# Fitting a minibinder to a chemoreceptor zinc-binding domain

A phenylalanine on a loop is the most distinctive residue of this binding site. Beside it runs a helix bearing two glycines and a patch of valine and leucine, with charged side chains farther along. The target is a chemoreceptor zinc-binding domain-containing protein from the Bacteroidota/Chlorobiota group, and the starting design was a 73-residue helical minibinder.

Target: MVTKEAIDAALSAHAQWKKRLQDAATNGQSDFEVEIVKKDNECQFGKWLSSLSQEEKNSEDYQKIKTVHAEFHTIAGEILKLAISGQKTDAMKMLEFGGQYGVSTGKLVLALNSWKSKL

Starting binder: QPSDREIRRAARFAIAVIRTALELVREGAISDDIAIDYAEWYRGDFRRKYGENRYARSVRREARRALREIRRR

The two are predicted to dock like this:
């Protein structure tokens, strides 16, 4: 069932990724795994999305969220890969507002808030 | 060189994110620190990428307004 509480949890959880990825780039290492981070179905919100009924998954709001959430994880995984492979400058560039991370984060925040407003 | 339309669209996007972060703090959905990070991040990087212009001033004004409210809490 789609609830405001689930969306709020997603907003809070995904906001933490900026610091995690910055730390990974700074340290050149991370406890997070690229192959898991890049998947949109391994985080708590992704598991919740997968648990929704087919009727809920047919909504335009679900389809939009599925798209922007997957994009976020792809970008986060790419940044993490750069960070732990010694490509600090490239990772930091993606983390800037004009970089892919800032755009994907903004899209996700706006889409989640829009979905919540309809509940 | 980005066009005026592109800079305007980017400013509207940044302002929308900043305003949304303020709404989320008001609702208790995110912490004050997260909303401060969004407002500062989008304000700072906008000027860095697009320079000083009326759109950058608009983004800065909205960020400062949001930050003032958050910091009063």

Each mutant was built from, and compared with, the best binder so far, called the template. All structures and effects came from comparing computed models of the interface, not from measurements. Changed residues always belong to the binder, and the partners they touch belong to the target.

## Mutant 1

The first changes were Ala29 to Ser, in the binder's loop, and Asp45 to Ser, in its second helix. Ala29 had rested against the target's Asp8, while Asp45 touched the loop phenylalanine, Phe97, and hydrogen-bonded to its backbone. Binding rose sharply, per the model, and this mutant became the template.

Ser29 hydrogen-bonded to the target's Asp8 and Lys116, and Ser45 stayed against Phe97 without the backbone bond. A small hydroxyl linking two charged residues plausibly helped, though neither change was tested alone.

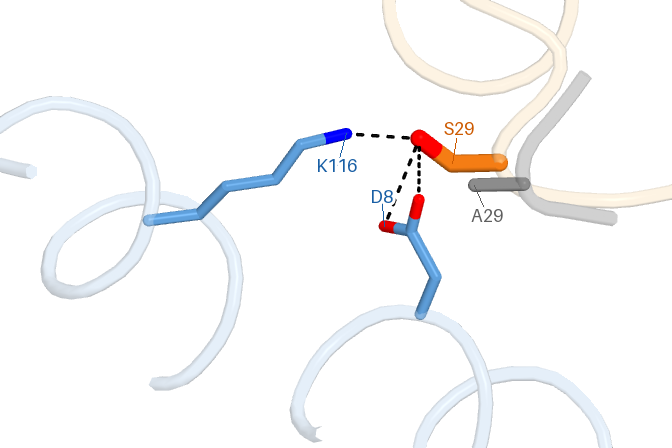
Ala29 to Ser, with the old side chain gray, the new one orange and the target's Asp8 and Lys116 blue. The close-ups each come from a single predicted structure, whose polar contacts are dashed; a bond that most other predictions lack is treated as absent in the text.

## Mutant 2

Trp41 to Phe and Tyr42 to Phe altered neighbors in the second helix. Trp41 had touched the target's Lys18, Tyr101 and Gly102; Tyr42 met Phe97 and hydrogen-bonded to the backbone of Gly102 and Gly106. Modeling suggested that the binder roughly retained its affinity, and the template stayed.

Both new rings touched Phe97, and Phe41 also reached Leu95 and Glu96. That packing may have offset the lost hydrogen bonds.

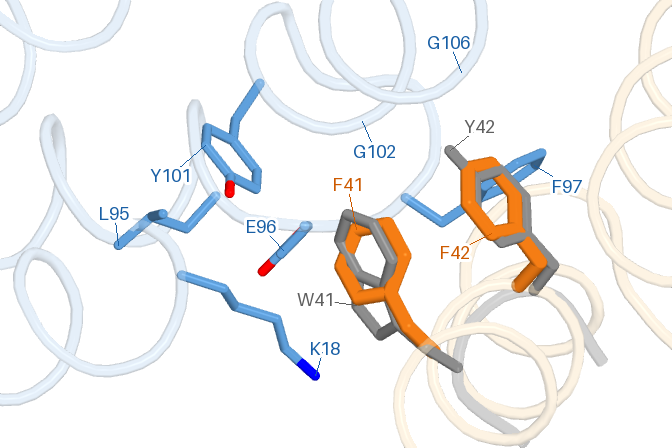
Trp41 to Phe and Tyr42 to Phe among target residues including Lys18, Phe97, Gly102 and Gly106.

## Mutant 3

Leu24 to Ile, in the first helix, came with Ser45 to Leu. The old residues had touched the target's Leu11 and Phe97, respectively. For this mutant, binding was expected to be far weaker than the template's.

Both contacts survived, with Asn113 and Glu96 added, but the binder's Tyr42 lost its bond to Gly106. Altered shape at either position may have disturbed how the helices sat.

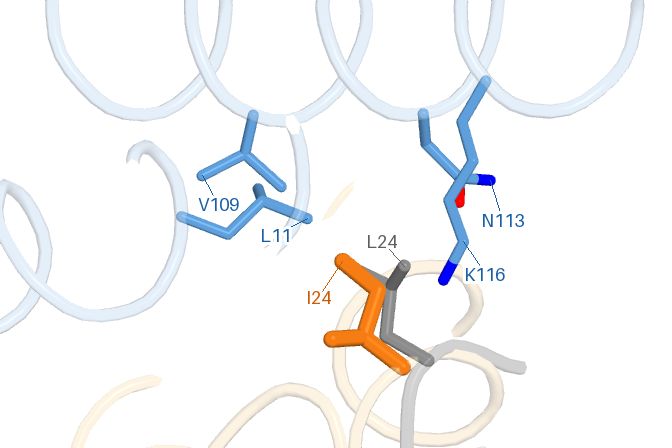
Leu24 to Ile beside the target's Leu11, Val109, Asn113 and Lys116.

## Mutant 4

Tyr42 to Arg replaced the ring bonded to the target's two helical glycines, and Tyr50 to Phe altered one that only grazed Phe97. With these in the binder, predicted affinity fell steeply.

Arg42 hydrogen-bonded to Gly102 and Thr105 but gave up Gly106 and Phe97, while Phe50 made no lasting contact. Glycines leave a shallow surface that probably suits a flat ring better than a flexible, charged chain.

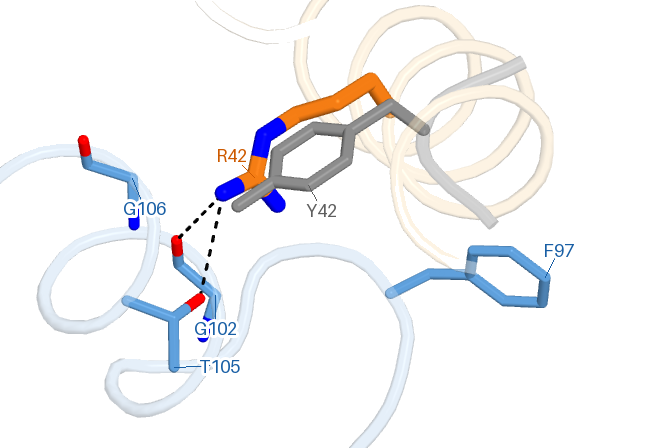
Tyr42 to Arg with the target's Phe97, Gly102, Thr105 and Gly106.

## Mutant 5

Phe46 to Glu and Lys49 to Tyr changed second-helix residues lying against the target's Phe97 and Gly98, respectively. Once they were introduced, the modeled interaction persisted about as before, and neither was kept.

Glu46 had no stable partner, whereas Tyr49 touched both loop residues. One ring may have made up for the loss of the other.

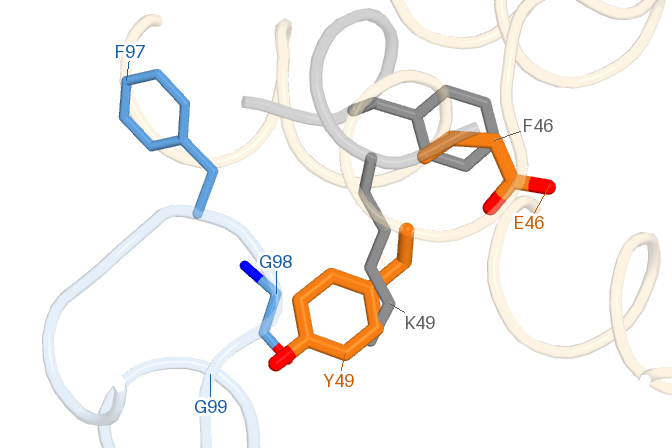
Lys49 to Tyr and Phe46 to Glu near the target's Phe97, Gly98 and Gly99.

## Mutant 6

Glu27 to Ser replaced a first-helix residue that had formed a salt bridge with the target's Lys116. The predicted effect on the binder's hold: much looser.

Ser27 found no steady partner, and the binder shifted, its Val17 and Thr20 leaving the target's Leu110. Because this change came alone, it suggests that the salt bridge helped hold the helix in register.

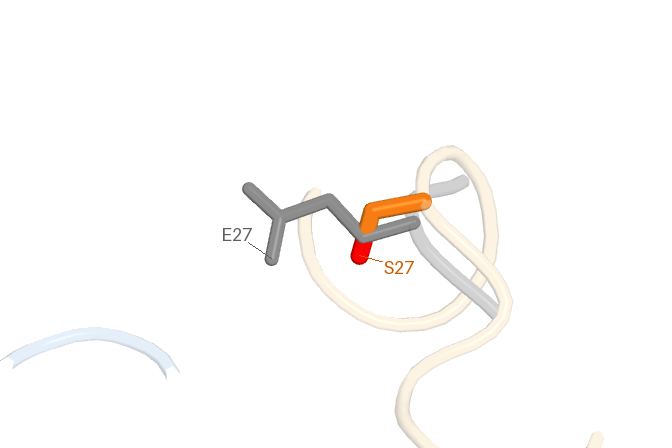
Glu27 to Ser, with the old binder laid onto the new pose and no target residue close enough to draw.

## Mutant 7

Glu23 to Leu was tried with Phe46 to Met. Glu23, in the first helix, had hydrogen-bonded to the target's Asn113, and Phe46 had touched Phe97. Binding held about steady, per the model, so the template stood.

Leu23 only brushed Asn113, while Met46 kept the Phe97 contact. Neither the old hydrogen bond nor the ring seemed essential.

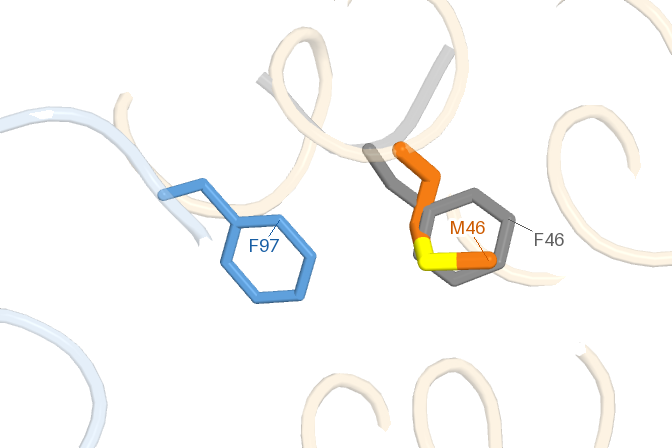
Phe46 to Met beside the target's Phe97.

## Mutant 8

Glu27 to Tyr and Arg48 to Phe put rings in place of residues salt-bridged to the target's Lys116 and Glu96, respectively. Modeling suggested that the binder lost a great deal of affinity.

Neither ring settled against the target, and the binder's Tyr42 lost its bond to Gly106. Aromatic bulk was apparently no substitute for complementary charge.

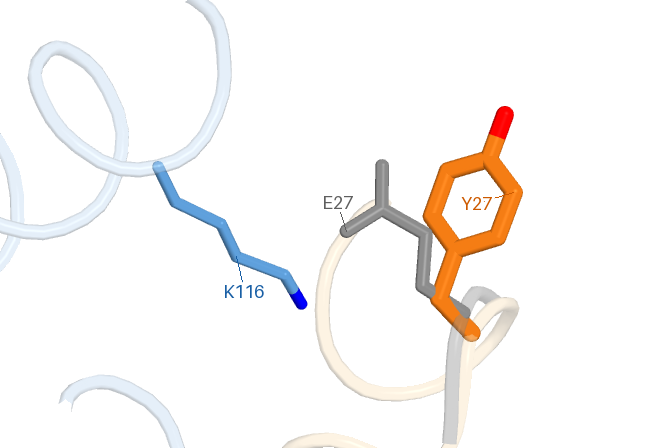
Glu27 to Tyr near the target's Lys116.

## Mutant 9

Ala14 to His enlarged a first-helix residue that had scarcely reached the target's Phe97. Binding was expected to be stronger than the template's, and the change was carried forward.

His14 made no consistent contact with the target, and the binder's Phe13 lost touch with Val103. The contacts do not explain this gain.

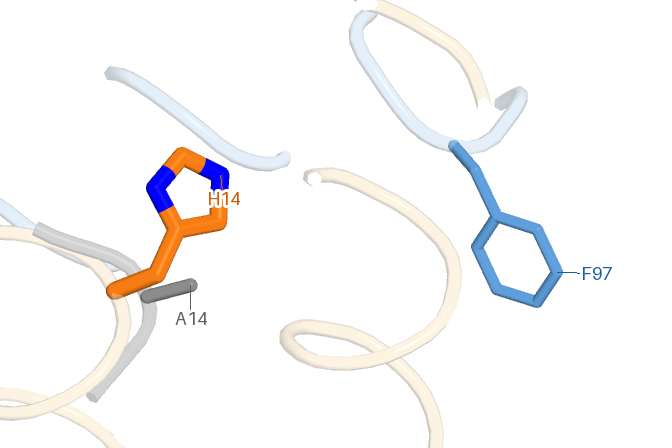
Ala14 to His near the target's Phe97.

## Mutant 10

Trp41 to Leu came with Lys49 to Leu. In this template, Trp41 lay against the target's Lys18, Phe97, Tyr101 and Gly102, and Lys49 against Gly98. With both leucines in the binder, predicted affinity fell.

Leu49 still touched Gly98, but Leu41 kept only Phe97, and the binder's Asp37 lost its salt bridge to Lys18. Leucine probably covered too little of a surface that either tryptophan or phenylalanine could span.

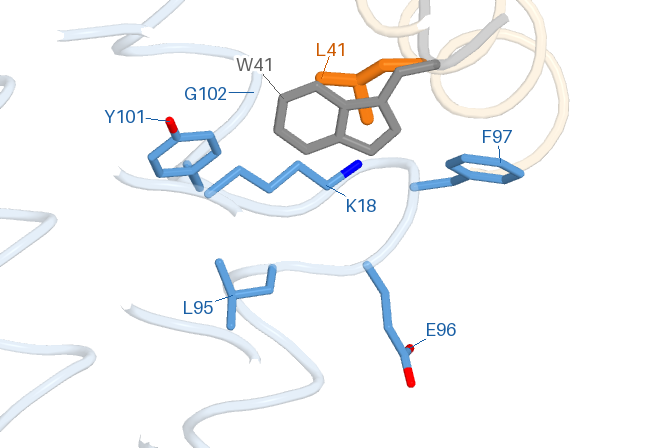
Trp41 to Leu among target residues including Lys18, Phe97, Tyr101 and Gly102.

## Mutant 11

Leu24 to Phe changed a contact with the target's Leu11, and Tyr42 to Arg changed the ring over Gly102 and Gly106. Once both were introduced, the modeled interaction weakened greatly.

The binder could not be placed with confidence, so its contacts were uncertain. Arg42 had now appeared in two poor mutants, though crowding by Phe24 could also have contributed.

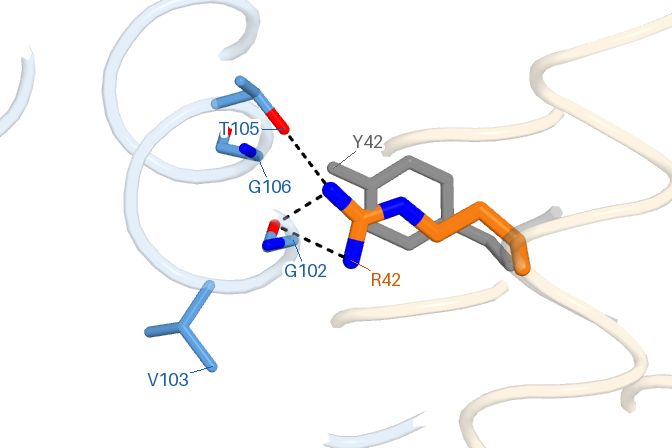
Tyr42 to Arg with the target's Gly102, Val103, Thr105 and Gly106.

## Mutant 12

Val17 to Met lengthened a first-helix residue facing the target's Gly106 and Leu110, while Trp41 to Val shrank the one spanning Lys18 and Phe97. The predicted hold on the target was far looser.

No reliable arrangement emerged. Valine may have left a gap, or methionine may have been too long for its space.

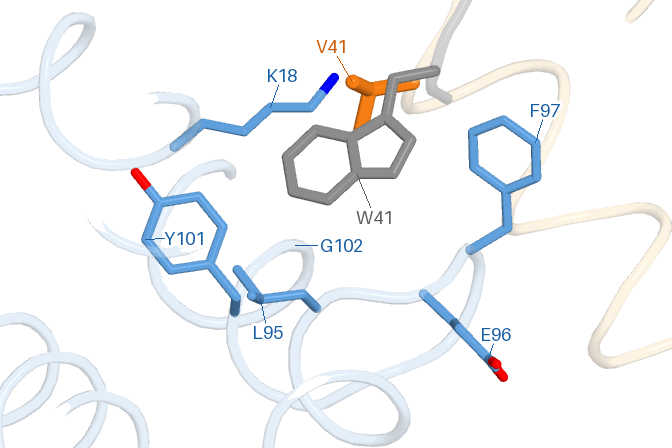
Trp41 to Val, laid onto the template's pose, near target residues including Lys18, Phe97 and Tyr101.

## Mutant 13

Leu24 to Gln and Trp41 to Gln put polar amides where the binder had met the target's Leu11 and the surface around Tyr101. Binding dropped sharply, per the model.

Gln24 kept Leu11 and hydrogen-bonded to Asn113 and Lys116, but Gln41 retained only Phe97. The binder's Glu23 and Ser29 also lost bonds to Asn113 and Ser12, respectively. The new hydrogen bonds apparently could not repay these losses.

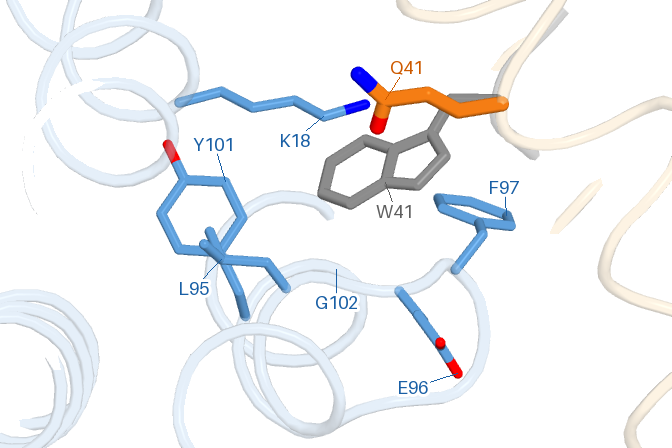
Trp41 to Gln among target residues including Lys18, Phe97, Tyr101 and Gly102.

## Mutant 14

Ser29 to Tyr changed the loop residue that hydrogen-bonded to the target's Asp8 and Lys116 and, through its backbone, to Ser12. Modeling suggested a large loss of affinity.

The binder's placement became uncertain. Tyrosine also has a hydroxyl, but carries it on a long ring that probably could not fit where serine had.

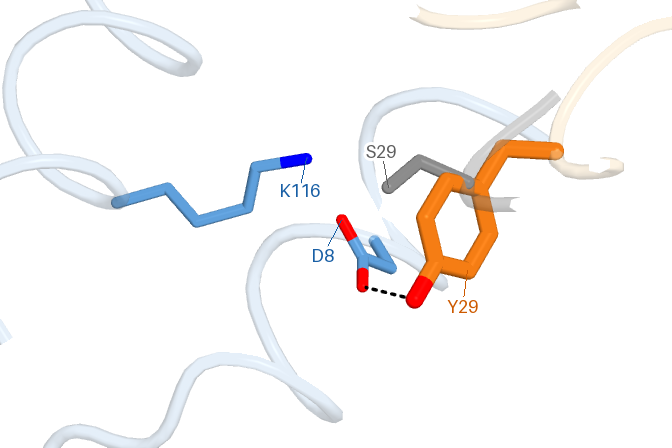
Ser29 to Tyr with the target's Asp8 and Lys116.

## Mutant 15

Ile34 to Arg accompanied Ser45 to Thr in the second helix. Ile34 had rested on the target's Ala15, while Ser45 touched Phe97 and, in this template, bonded to the backbone of Gly98. Expected binding was far weaker than the template's.

The model offered no trustworthy pose. A long, charged chain at a small nonpolar contact is one possible cause, and branching beside the target's loop is another.

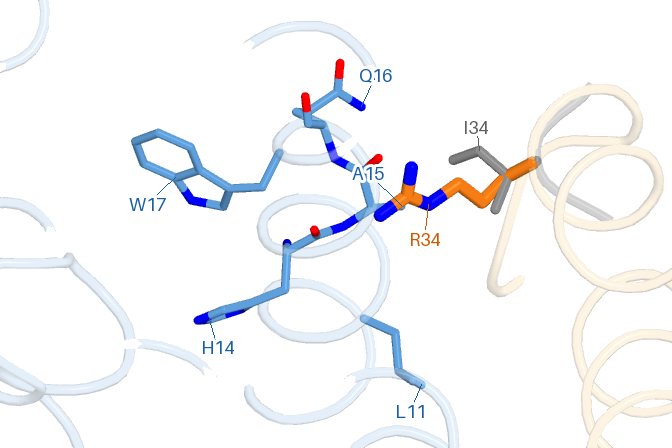
Ile34 to Arg, laid onto the template's pose, near target residues including Leu11 and Ala15.

## Mutant 16

Ile30 to Arg replaced a loop residue touching the target's Leu11, and Gly44 to Ser a second-helix residue grazing Phe97. With these in the binder, predicted affinity fell a long way.

Arg30 merely brushed Ser12, Ser44 had no lasting partner, and the binder's Ser29 lost its bonds to Asp8 and Ser12. Isoleucine may have been steadying the loop for those bonds.

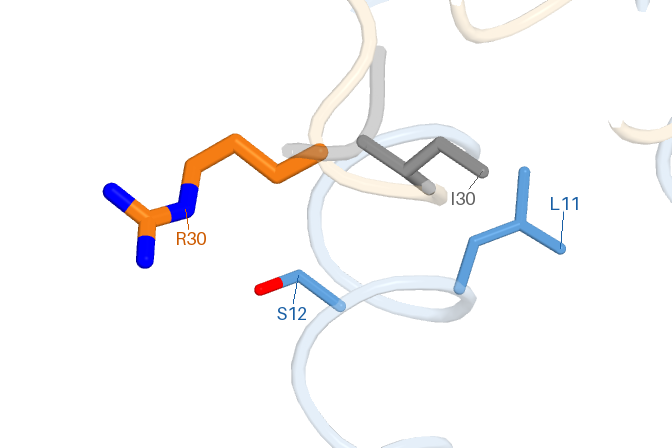
Ile30 to Arg beside the target's Leu11 and Ser12.

## Mutant 17

Leu24 to Val shortened a side chain touching the target's Leu11, and Glu27 to Asn neutralized the partner of Lys116. Once they were introduced, the computed interaction weakened markedly.

Val24 touched Leu11 and Asn113, but Asn27 hardly reached Lys116, and the binder's Ser29 lost its bond to Ser12. The missing salt bridge was a likely cause, as with serine and tyrosine at position 27.

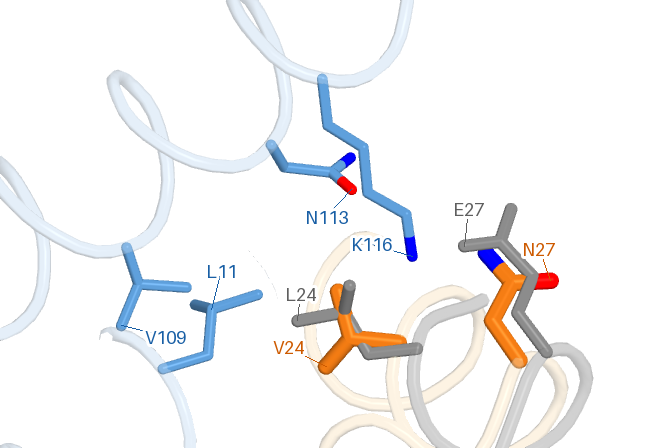
Leu24 to Val and Glu27 to Asn with the target's Leu11, Val109, Asn113 and Lys116.

## Mutant 18

Glu23 to Lys reversed the charge of a residue bonded to the target's Asn113, and Gly44 to Leu added a side chain at the edge of Phe97. The predicted hold was tighter, and this mutant became the template.

Lys23 kept the hydrogen bond and also lay against Asn113, while Leu44 rested on Phe97. Extra packing at either site could account for the gain.

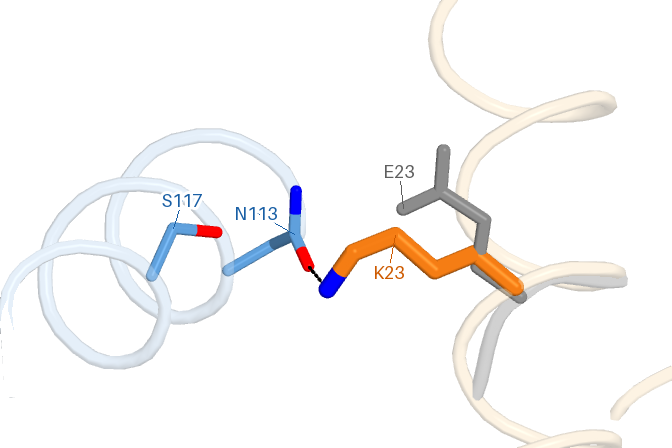
Glu23 to Lys beside the target's Asn113 and Ser117.

## Mutant 19

Lys23 to Thr was tried with Ser45 to Met. The lysine had engaged the target's Asn113, and the serine Phe97 and Gly98. Binding dropped, per the model.

Thr23 scarcely reached Asn113, Met45 traded its loop contacts for Gly102, and the binder's Arg48 lost its salt bridge to Glu96. Methionine may have been too bulky beside the loop, though the two effects were not separated.

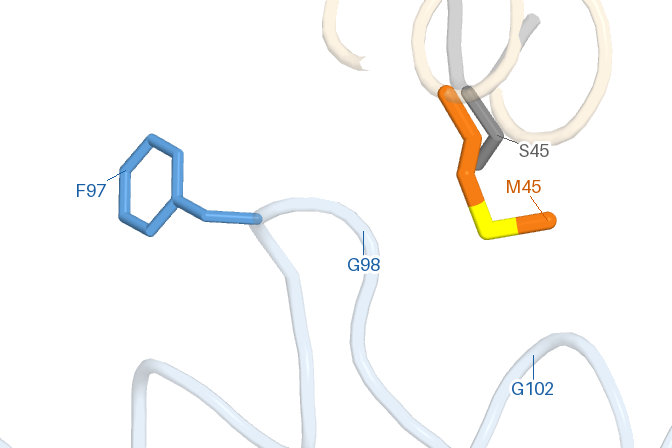
Ser45 to Met with the target's Phe97, Gly98 and Gly102.

## What this target wants

The best design was mutant 18, predicted to bind far better than the start and modeled with a confident interface. It carried Ala14 to His, Glu23 to Lys, Ala29 to Ser, Gly44 to Leu and Asp45 to Ser.

Final binder: QPSDREIRRAARFHIAVIRTALKLVREGSISDDIAIDYAEWYRLSFRRKYGENRYARSVRREARRALREIRRR

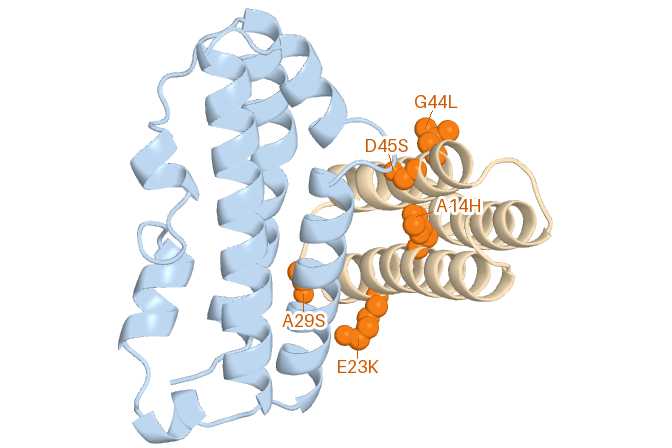
The final complex, with the target pale blue, the binder pale orange and side chains that differ from the start as orange spheres.

At one end of the site, the predictions favor a compact polar anchor: binder Glu27 paired with target Lys116, and a small Ser29 linking that lysine to Asp8. Beside it, they favor the binder's nonpolar Leu24, Ile30 and Ile34 near the target's Leu11 and Ala15. The binder's Phe13, Ala16, Val17 and Thr20 cover target Leu110, although that patch was hardly probed.

At the other end, they favor aromatic rings at binder positions 41 and 42, a small serine at 45 against the target's loop, and Arg48 opposite target Glu96. Lys23 and Leu44 were favored as a pair, and His14 for no evident reason, while positions 46 and 49 appeared tolerant.

Most changes came in pairs, so the firmest predicted warnings are against removing the charge at 27 and putting a bulky ring at 29. More tentatively, the predictions favor leaving Leu24 alone, keeping arginine out of 30, 34 and 42, and avoiding a nonaromatic residue at 41 or anything larger than serine at 45.